# Fitting an antibody to an acidic helical surface

A surface crowded with carboxylates poses a chemical problem: a binder must displace water from charged groups, compensate them with new partners, and still reach the nonpolar patches between them. The site considered here, on a YozE SAM-like domain-containing protein from Streptomycetaceae, is such a surface, and is mostly helical.

Target sequence: MSNEPSDFRAWLMRHVGEQSAIGDLARDVRDDAEWPEGEPESFELYNEYLDSMNACEGALDALEKAWSRYDGIRT

Starting antibody Fv: VH: QVQLQESGPGLVKPSETLSLTCTVSGFSVSGLDTDWIRQPPGKGLEWIGVIKVLDYTRYNSALRSRVSITKDTSKNQFSLKLSSVTAADTAVYYCASTPFSIDDDDSDTTYWGQGTLVTVSS VL: DVVMTQSPLSLPVTLGQPASISCKSSQSLVDSFGKNYLYWFLQRPGQSPRRLIYLASNRASGVPDRFSGSGSGTDFTLKISRVEAEDVGVYYCLQSIQYPKTFGGGTKVEIK

In silico complex, binder last:
């Protein structure tokens, strides 16, 4: 019935074609073989991951916006 | 209209903890990214740290071991704590807030408090 | 930490004449989307800082069009096309590409 994404990464991948900060993040995540998987998803998990990789503030800001948009869909 | 007002003791003794509150009216703190900035008398601006809408914090490298920024949604306030102060921490302290947008548009508006002088002296 | 270098430190200006302030960063401030995370502020005597320019070239709301920002990467310029008396104060650049955010040392503009 619904074509809803199963998790945040799946939701984010639908944005890879966007000319935006979220689209840029989506492309970075698509190409990131080390993206956290197999754990319960959370903003904290992904924020700590990107911070550990020395992501710029633009990427961290994009994650906050993307997560906020995604989480609003779930709830 | 959005207004920010810093408050706290104007005088703090060396080795004690500086505690400041930024009280916000006209907007919920749950929707604001908020920076703390300080300015020693006669000197330039120094970024202290930030608390973001999703509650993560980042701090100035030189202050990281001594600083804590928190948010209280029930009082609509941000707080700054700086431990183990010395005379070098004497400054005007500002809070500055930017509304968070869930859309991908950047905000062109930042609101500043008027600043509050904290003097560290015996 | 990203180091921000402003020049000149002091800029005496003549009313009605143009003025230009430089800000250079130790690392690129551009992200992969092409945004430059560089901001300009003015602090008038006895006042809180006021944001003039965001993302290198966008004027903040209520900022007169005589202010313009330009540059990309590591070299940025704030220009005032015709200096007015109310433009006196200290100008700061700020980078936010990486934490910790860092200010330049300031440029004091005063009427000569």

All structures and outcomes are computed rather than measured, with the effect of each swap inferred from a predicted interface. Each trial modifies the baseline, the best design so far. Numbering runs sequentially along each chain rather than following an antibody convention.

## Trial 1: K52R and R58Y

With heavy-chain K52R and R58Y, predicted affinity rises sharply, and both swaps enter the baseline. Lys52 forms a salt bridge with target Asp61, whereas the broader guanidinium of Arg52 also reaches Glu57 and Glu64. Tyr58 replaces a salt bridge to target Asp51 with a hydrogen bond, keeps one to Asn47, and adds packing against Leu60. Either swap could account for the gain, which comes despite lost backbone hydrogen bonds elsewhere.

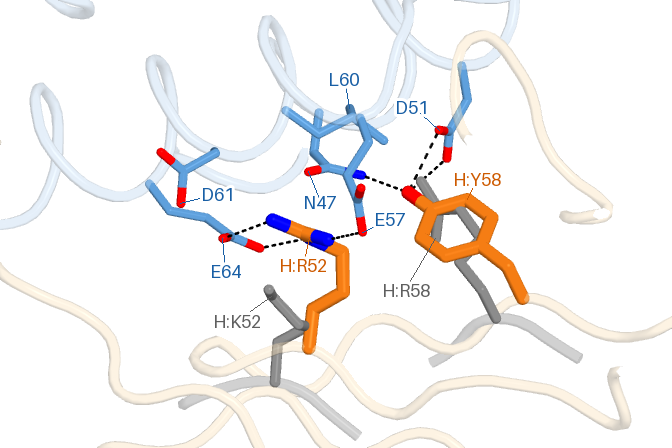
Heavy-chain K52R and R58Y are shown with old side chains in gray, new ones in orange, and target residues including Asp51, Glu57, Asp61 and Glu64 in blue. Here and below, any dashes link polar atoms that lie close in one sampled model; some don't hold up in repeat predictions, and the text doesn't count them.

## Trial 2: T110N and Y37R

Heavy-chain T110N with light-chain Y37R ranks better, and both are carried forward. Neither residue at heavy-chain position 110 makes steady contact, and light-chain Arg37 only grazes target Cys56 and Gly58, where the tyrosine packs. The benefit may be indirect: light-chain Asp31 now rests against target Cys56, and light-chain Phe33 against target Leu25 and Gly58.

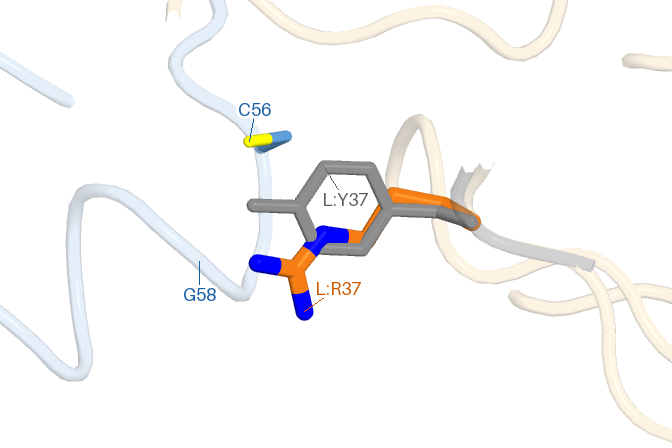
Light-chain Y37R is shown beside target Cys56 and Gly58.

## Trial 3: F33Y and I97W

Light-chain F33Y and I97W make the modelled interface deteriorate greatly. Phe33 covers target Asp24, Leu25, Asp28, Gly58, Ala59 and Ala62, but tyrosine loses Leu25 and Asp28, perhaps because its hydroxyl fits poorly. Trp97 gains a backbone hydrogen bond with target Glu57, although its bulk could carry a separate cost.

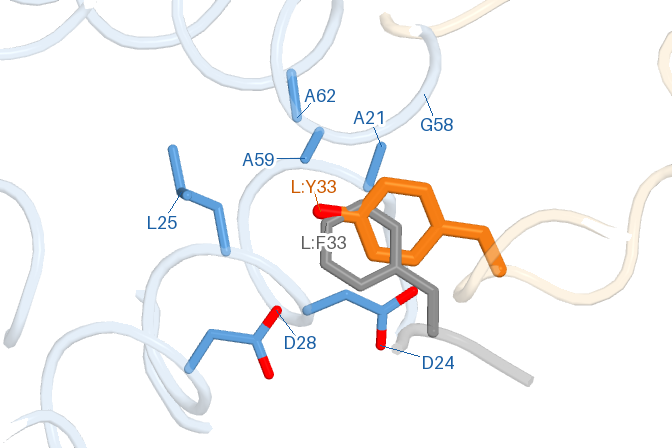
Light-chain F33Y appears with target Asp24, Leu25, Asp28 and Gly58.

## Trial 4: Y56H and R37K

Predicted affinity falls with heavy-chain Y56H and light-chain R37K. Tyr56 lies along target Phe43, Glu44, Asn47 and Glu48, hydrogen-bonding to the last. The smaller histidine bonds to Asn47 instead and loses both glutamates, suggesting that reach matters here. A new salt bridge from light-chain Lys37 to target Glu57 does not rescue the pair.

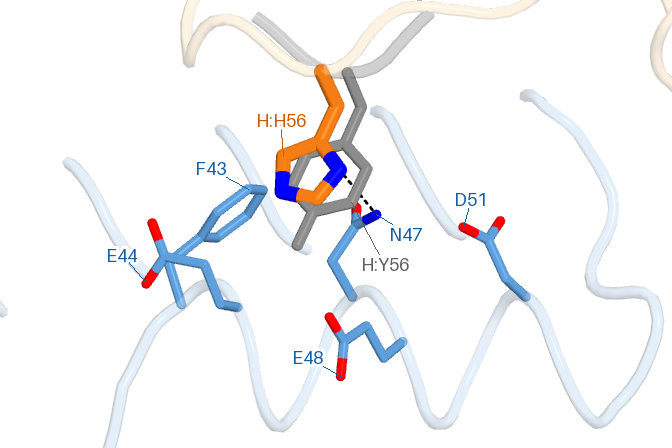
Heavy-chain Y56H is drawn with target Phe43, Glu44, Asn47 and Glu48.

## Trial 5: R52H, L54K and S32W

Combining heavy-chain R52H and L54K with light-chain S32W gives a design that ranks far worse. It cannot be placed reliably, so its contacts are unknown. The swaps remove the arginine that pairs with the acidic cluster, a leucine lying against target Phe43, and a serine bonded to target Asp28. Any of these losses could contribute.

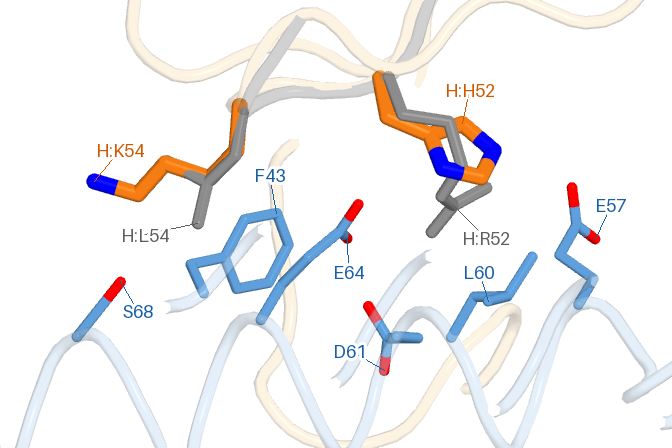
Heavy-chain R52H and L54K are overlaid on the baseline pose near target Phe43, Glu57, Asp61 and Glu64.

## Trial 6: Y56S and Y58I

Heavy-chain Y56S and Y58I bring a steep fall in predicted affinity. The tyrosines supply broad packing and hydrogen bonds to target Asn47, Glu48 and Asp51, while serine and isoleucine scarcely reach the surface. Heavy-chain Arg52 also loses its salt bridge to target Glu57. Long rings with polar tips appear to suit this helix.

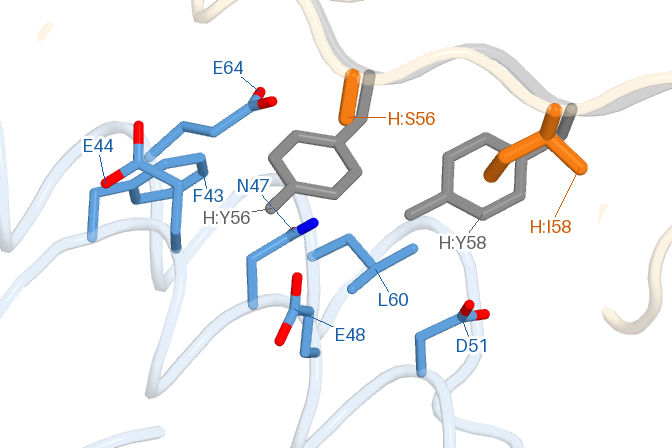
Heavy-chain Y56S and Y58I appear with target Asn47, Glu48, Asp51 and Leu60.

## Trial 7: R52H, D103L and D105L

After heavy-chain R52H, D103L and D105L, the modelled interface deteriorates severely. The pose shifts, and His52 rests on target Glu64 without any of arginine's salt bridges, consistent with a shorter, mostly neutral side chain. Leu105 cannot reproduce aspartate's hydrogen bond to the backbone of target Ala21. Heavy-chain position 103 only brushes target Arg69 with either residue.

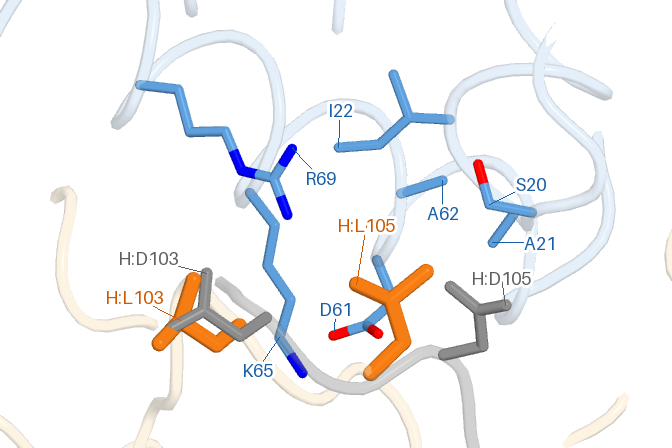
Heavy-chain D105L and D103L are shown with target Ser20, Ala21, Lys65 and Arg69.

## Trial 8: R52K and Y58R

Heavy-chain R52K and Y58R, which restore the starting residues, rank far worse. Lys52 pairs with target Glu57 and Asp61 but loses Glu64, and Arg58 forms a salt bridge with target Asp51 but lacks the ring's packing. Heavy-chain Tyr56 also loses its bond to target Glu48. Extra positive charge seems a poor substitute for close fit.

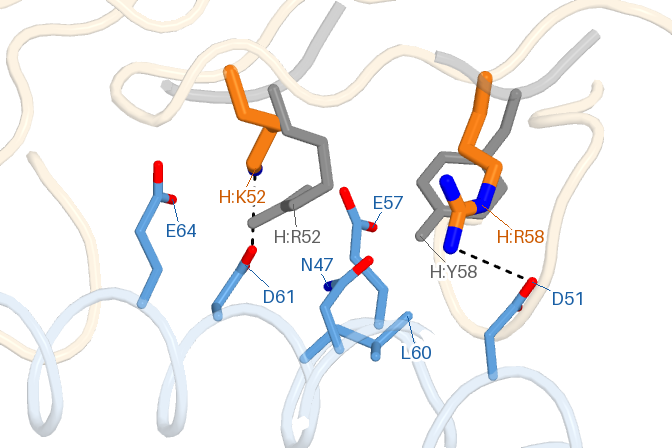
Heavy-chain R52K and Y58R are drawn with target Asp51, Glu57, Asp61 and Glu64.

## Trial 9: F100Y and D31F

With heavy-chain F100Y and light-chain D31F, predicted affinity falls substantially. Tyr100 gains a hydrogen bond to target Ser68 but stops packing against Glu64, while Phe31 extends from target Cys56 to Ala21 and Gly58. Heavy-chain Tyr58 meanwhile loses target Asp51, so the added contacts may come at the expense of more useful ones.

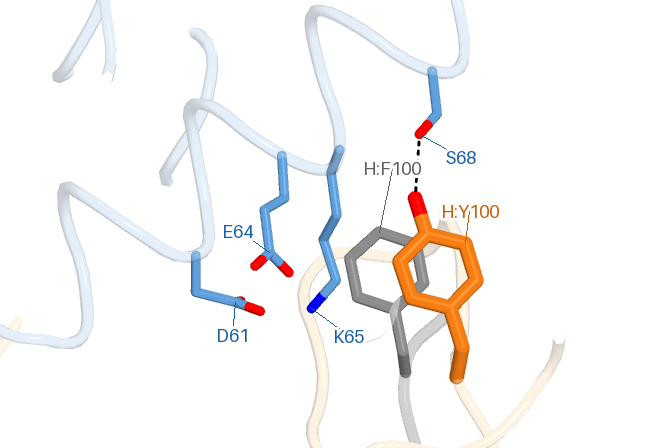
Heavy-chain F100Y appears beside target Glu64, Lys65 and Ser68.

## Trial 10: D33T, L54F and D104S

Heavy-chain D33T, L54F and D104S improve the modelled interface, and all three join the baseline. Thr33 makes no steady contact but removes a negative charge near target Asp61 and Glu64. Phe54 keeps leucine's contacts with target Phe43 and Glu64 and adds Trp67, while Ser104 preserves a backbone hydrogen bond to target Lys65. Reduced repulsion and added aromatic packing are both plausible causes, although heavy-chain Arg52 gives up its salt bridge to target Asp61.

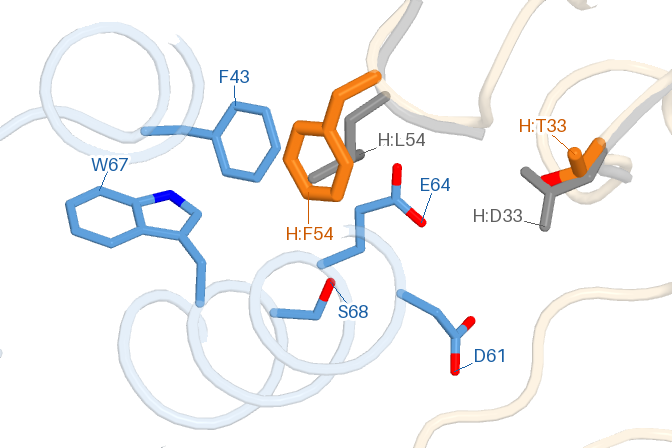
Heavy-chain L54F and D33T are shown with target Phe43, Asp61, Glu64 and Trp67.

## Trial 11: I102V and S104W

Heavy-chain I102V and S104W leave predicted affinity essentially unchanged, and neither is kept. Val102 exchanges packing against target Ser68 for Lys65 and gains a backbone hydrogen bond to Arg69. Trp104 bonds to target Lys65 through the backbone, just as serine and aspartate do, which may explain the tolerance at this position.

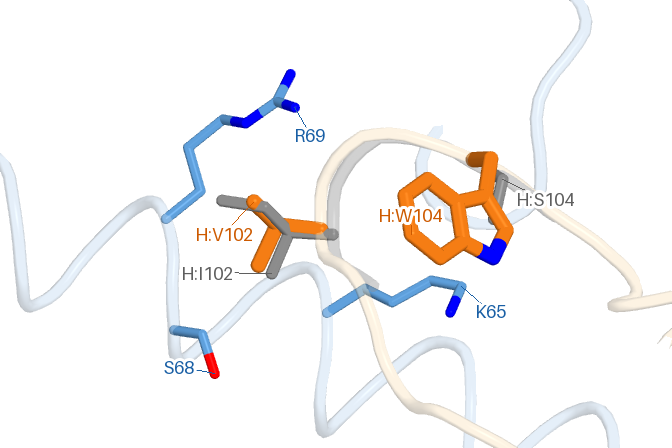
Heavy-chain I102V and S104W appear with target Lys65, Ser68 and Arg69.

## Trial 12: R52D, Y58W and S96Y

The design carrying heavy-chain R52D and Y58W with light-chain S96Y ranks far worse. No dependable pose emerges. Aspartate puts a negative charge where arginine pairs with target Glu57 and Glu64, making repulsion a likely contributor. The other swaps add bulk near target Asp51 and Glu57, with effects that cannot be separated.

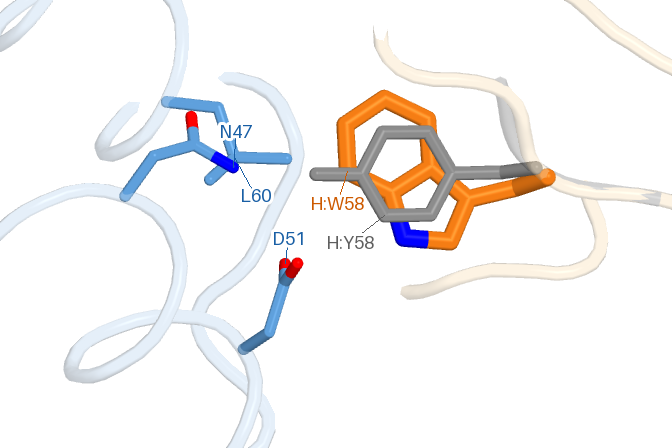
Heavy-chain Y58W is overlaid on the baseline pose beside target Asn47, Asp51 and Leu60.

## Trial 13: R52H and Y58K

The modelled interface deteriorates sharply with heavy-chain R52H and Y58K. His52 touches target Glu57 and Glu64 without forming salt bridges. Lys58 pairs with target Asp51 but loses tyrosine's contacts with Asn47 and Leu60. Heavy-chain Tyr56 again loses its bond to target Glu48, suggesting that the residues of this loop position one another.

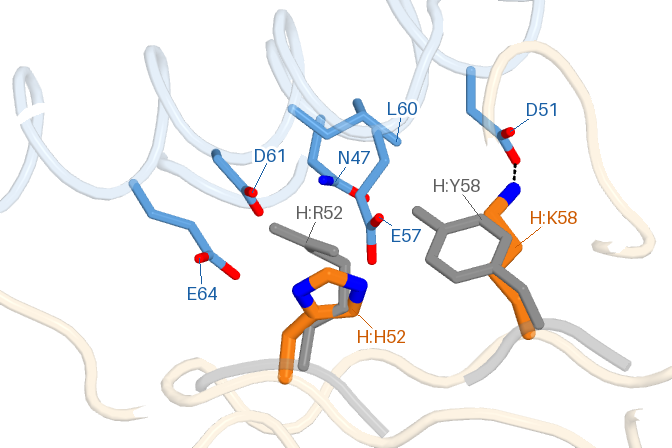
Heavy-chain R52H and Y58K are drawn with target Asp51, Glu57, Leu60 and Glu64.

## Trial 14: F54I and S32D

Heavy-chain F54I with light-chain S32D lowers predicted affinity. Ile54 retains target Phe43 and Glu64 but no longer reaches Trp67. Asp32 replaces a hydrogen bond to target Asp28 with a close approach of like charges. Lost packing and added repulsion probably both play a part.

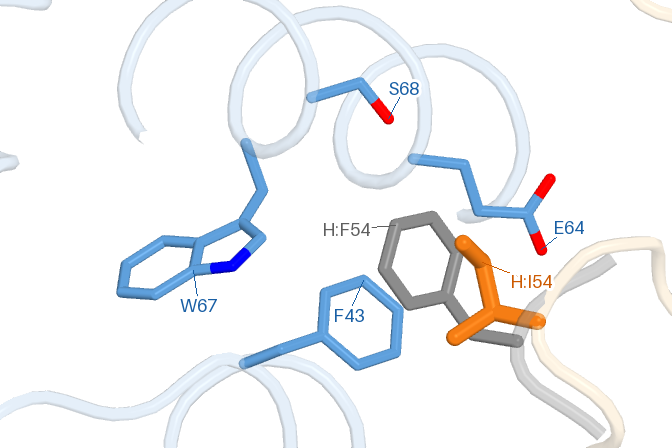
Heavy-chain F54I is shown beside target Phe43, Glu64 and Trp67.

## Trial 15: R52E and D105N

Predicted affinity falls steeply with heavy-chain R52E and D105N, and the binder's placement becomes uncertain. Glu52 would face the target glutamates that arginine pairs with, so repulsion is again a reasonable inference. Whether Asn105 preserves aspartate's bond to the backbone of target Ala21 is unknown.

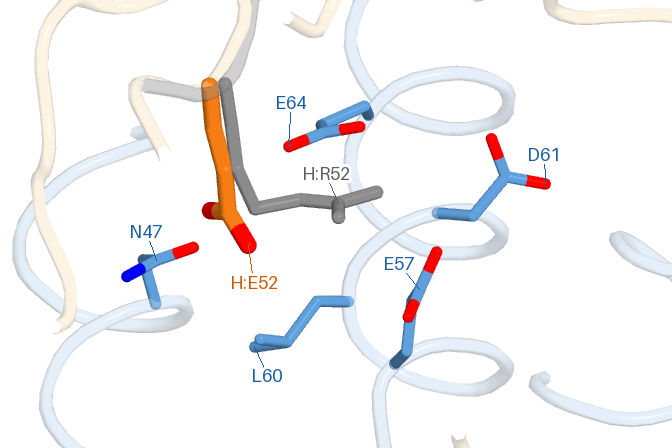
Heavy-chain R52E is overlaid on the baseline pose near target Glu57, Asp61 and Glu64.

## Trial 16: R52T, Y58R and S101T

Heavy-chain R52T, Y58R and S101T together rank worse. Thr52 offers a hydrogen bond to target Glu64 in place of salt bridges, and Arg58 pairs with target Asp51 but leaves Leu60. Thr101 gains a backbone hydrogen bond to target Lys65. The new bonds may help explain why the decline is milder than in other trials replacing heavy-chain Arg52.

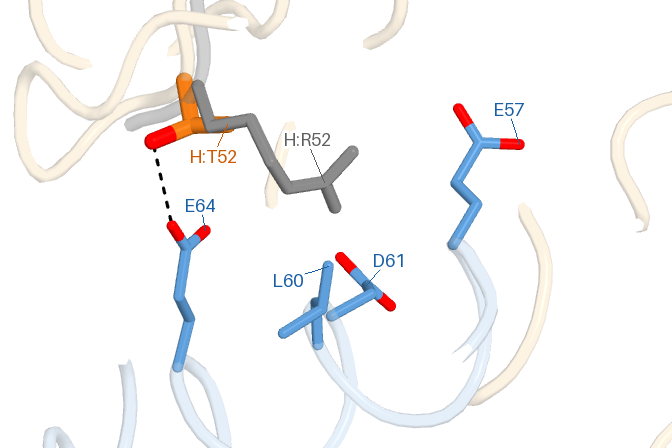
Heavy-chain R52T appears with target Glu57, Leu60, Asp61 and Glu64.

## Trial 17: V53Y, S101N and F33Y

With heavy-chain V53Y and S101N and light-chain F33Y, the modelled interface deteriorates. Tyr53 only skims target Glu64, where the smaller valine packs, and Asn101, like serine, hardly meets target Lys65. Light-chain Tyr33 again loses target Leu25 and Asp28, supporting the idea that this patch prefers an unsubstituted ring.

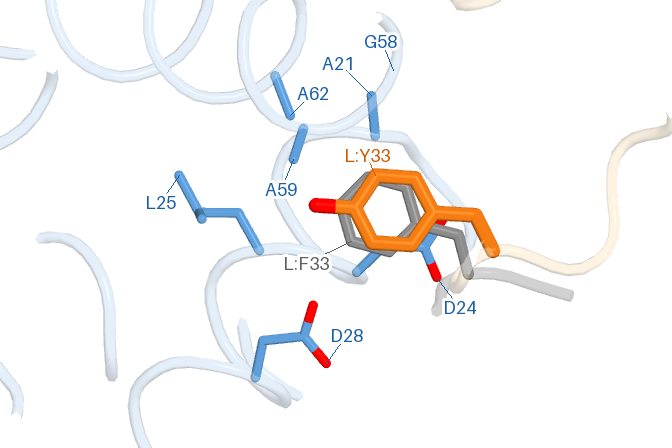
Light-chain F33Y is drawn with target Asp24, Leu25, Asp28 and Ala62.

## Trial 18: R52L and F33N

Heavy-chain R52L with light-chain F33N ranks far worse, and the complex has no reliable arrangement. Leucine cannot form arginine's salt bridges, and the small, polar asparagine is unlikely to cover the target patch around Leu25 and Ala62 as phenylalanine does. Both chains probably lose an anchor.

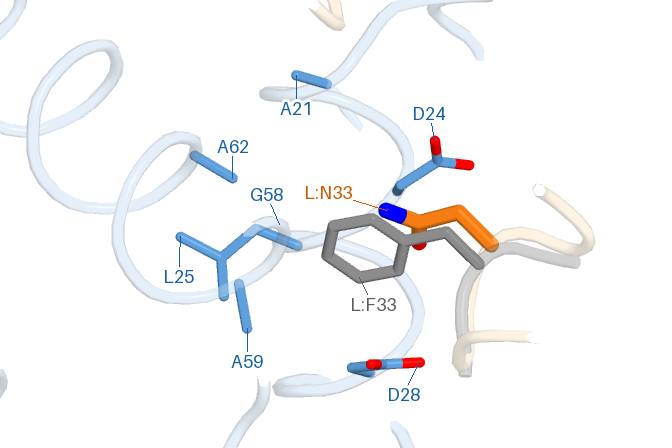
Light-chain F33N is overlaid on the baseline pose beside target Leu25, Gly58, Ala59 and Ala62.

## The resulting design

The best design is that of trial 10, which ranks far better than the start and has a confidently predicted interface. It carries heavy-chain D33T, K52R, L54F, R58Y, D104S and T110N, with light-chain Y37R.

Final sequence: VH: QVQLQESGPGLVKPSETLSLTCTVSGFSVSGLTTDWIRQPPGKGLEWIGVIRVFDYTYYNSALRSRVSITKDTSKNQFSLKLSSVTAADTAVYYCASTPFSIDSDDSDTNYWGQGTLVTVSS VL: DVVMTQSPLSLPVTLGQPASISCKSSQSLVDSFGKNRLYWFLQRPGQSPRRLIYLASNRASGVPDRFSGSGSGTDFTLKISRVEAEDVGVYYCLQSIQYPKTFGGGTKVEIK

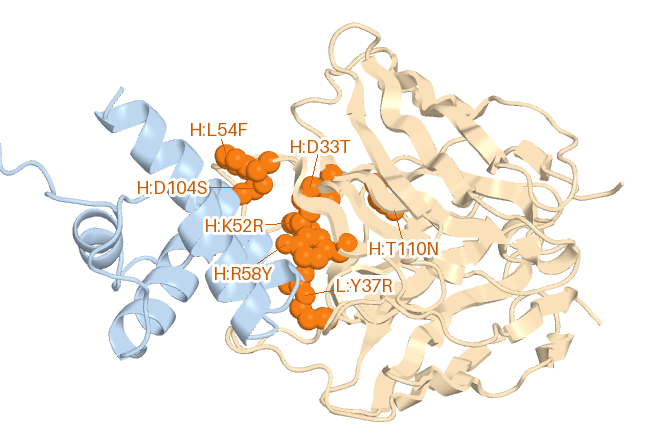
The whole final complex shows the target in pale blue and the binder in pale orange, with side chains that differ from the start as orange spheres.

## What this target wants from a binder

The predictions favor a well-placed positive charge flanked by aromatic rings in heavy-chain CDR-H2. Arginine at position 52 pairs with target Glu57 and Glu64. Phenylalanine at 54 reaches target Phe43 and Trp67, and tyrosines at 56 and 58 combine packing with hydrogen bonds to target Asn47, Glu48 and Asp51.

On the light chain, the favored designs keep Phe33 across the target's Leu25 and Ala62 patch, and Ser32 bonded to target Asp28. In heavy-chain CDR-H3, they keep Phe100 against target Glu64, Lys65 and Ser68, and Asp105 bonded to the backbone of target Ala21, while position 104 accepts varied side chains.

The predictions disfavor acidic residues facing target carboxylates, as at heavy-chain 33 and 52 or light-chain 32. They also disfavor trading the interface's central rings for smaller or flexible charged side chains, even when a salt bridge results. Because every trial combines swaps, these preferences are inferences from recurring patterns, and none is established for a single residue alone.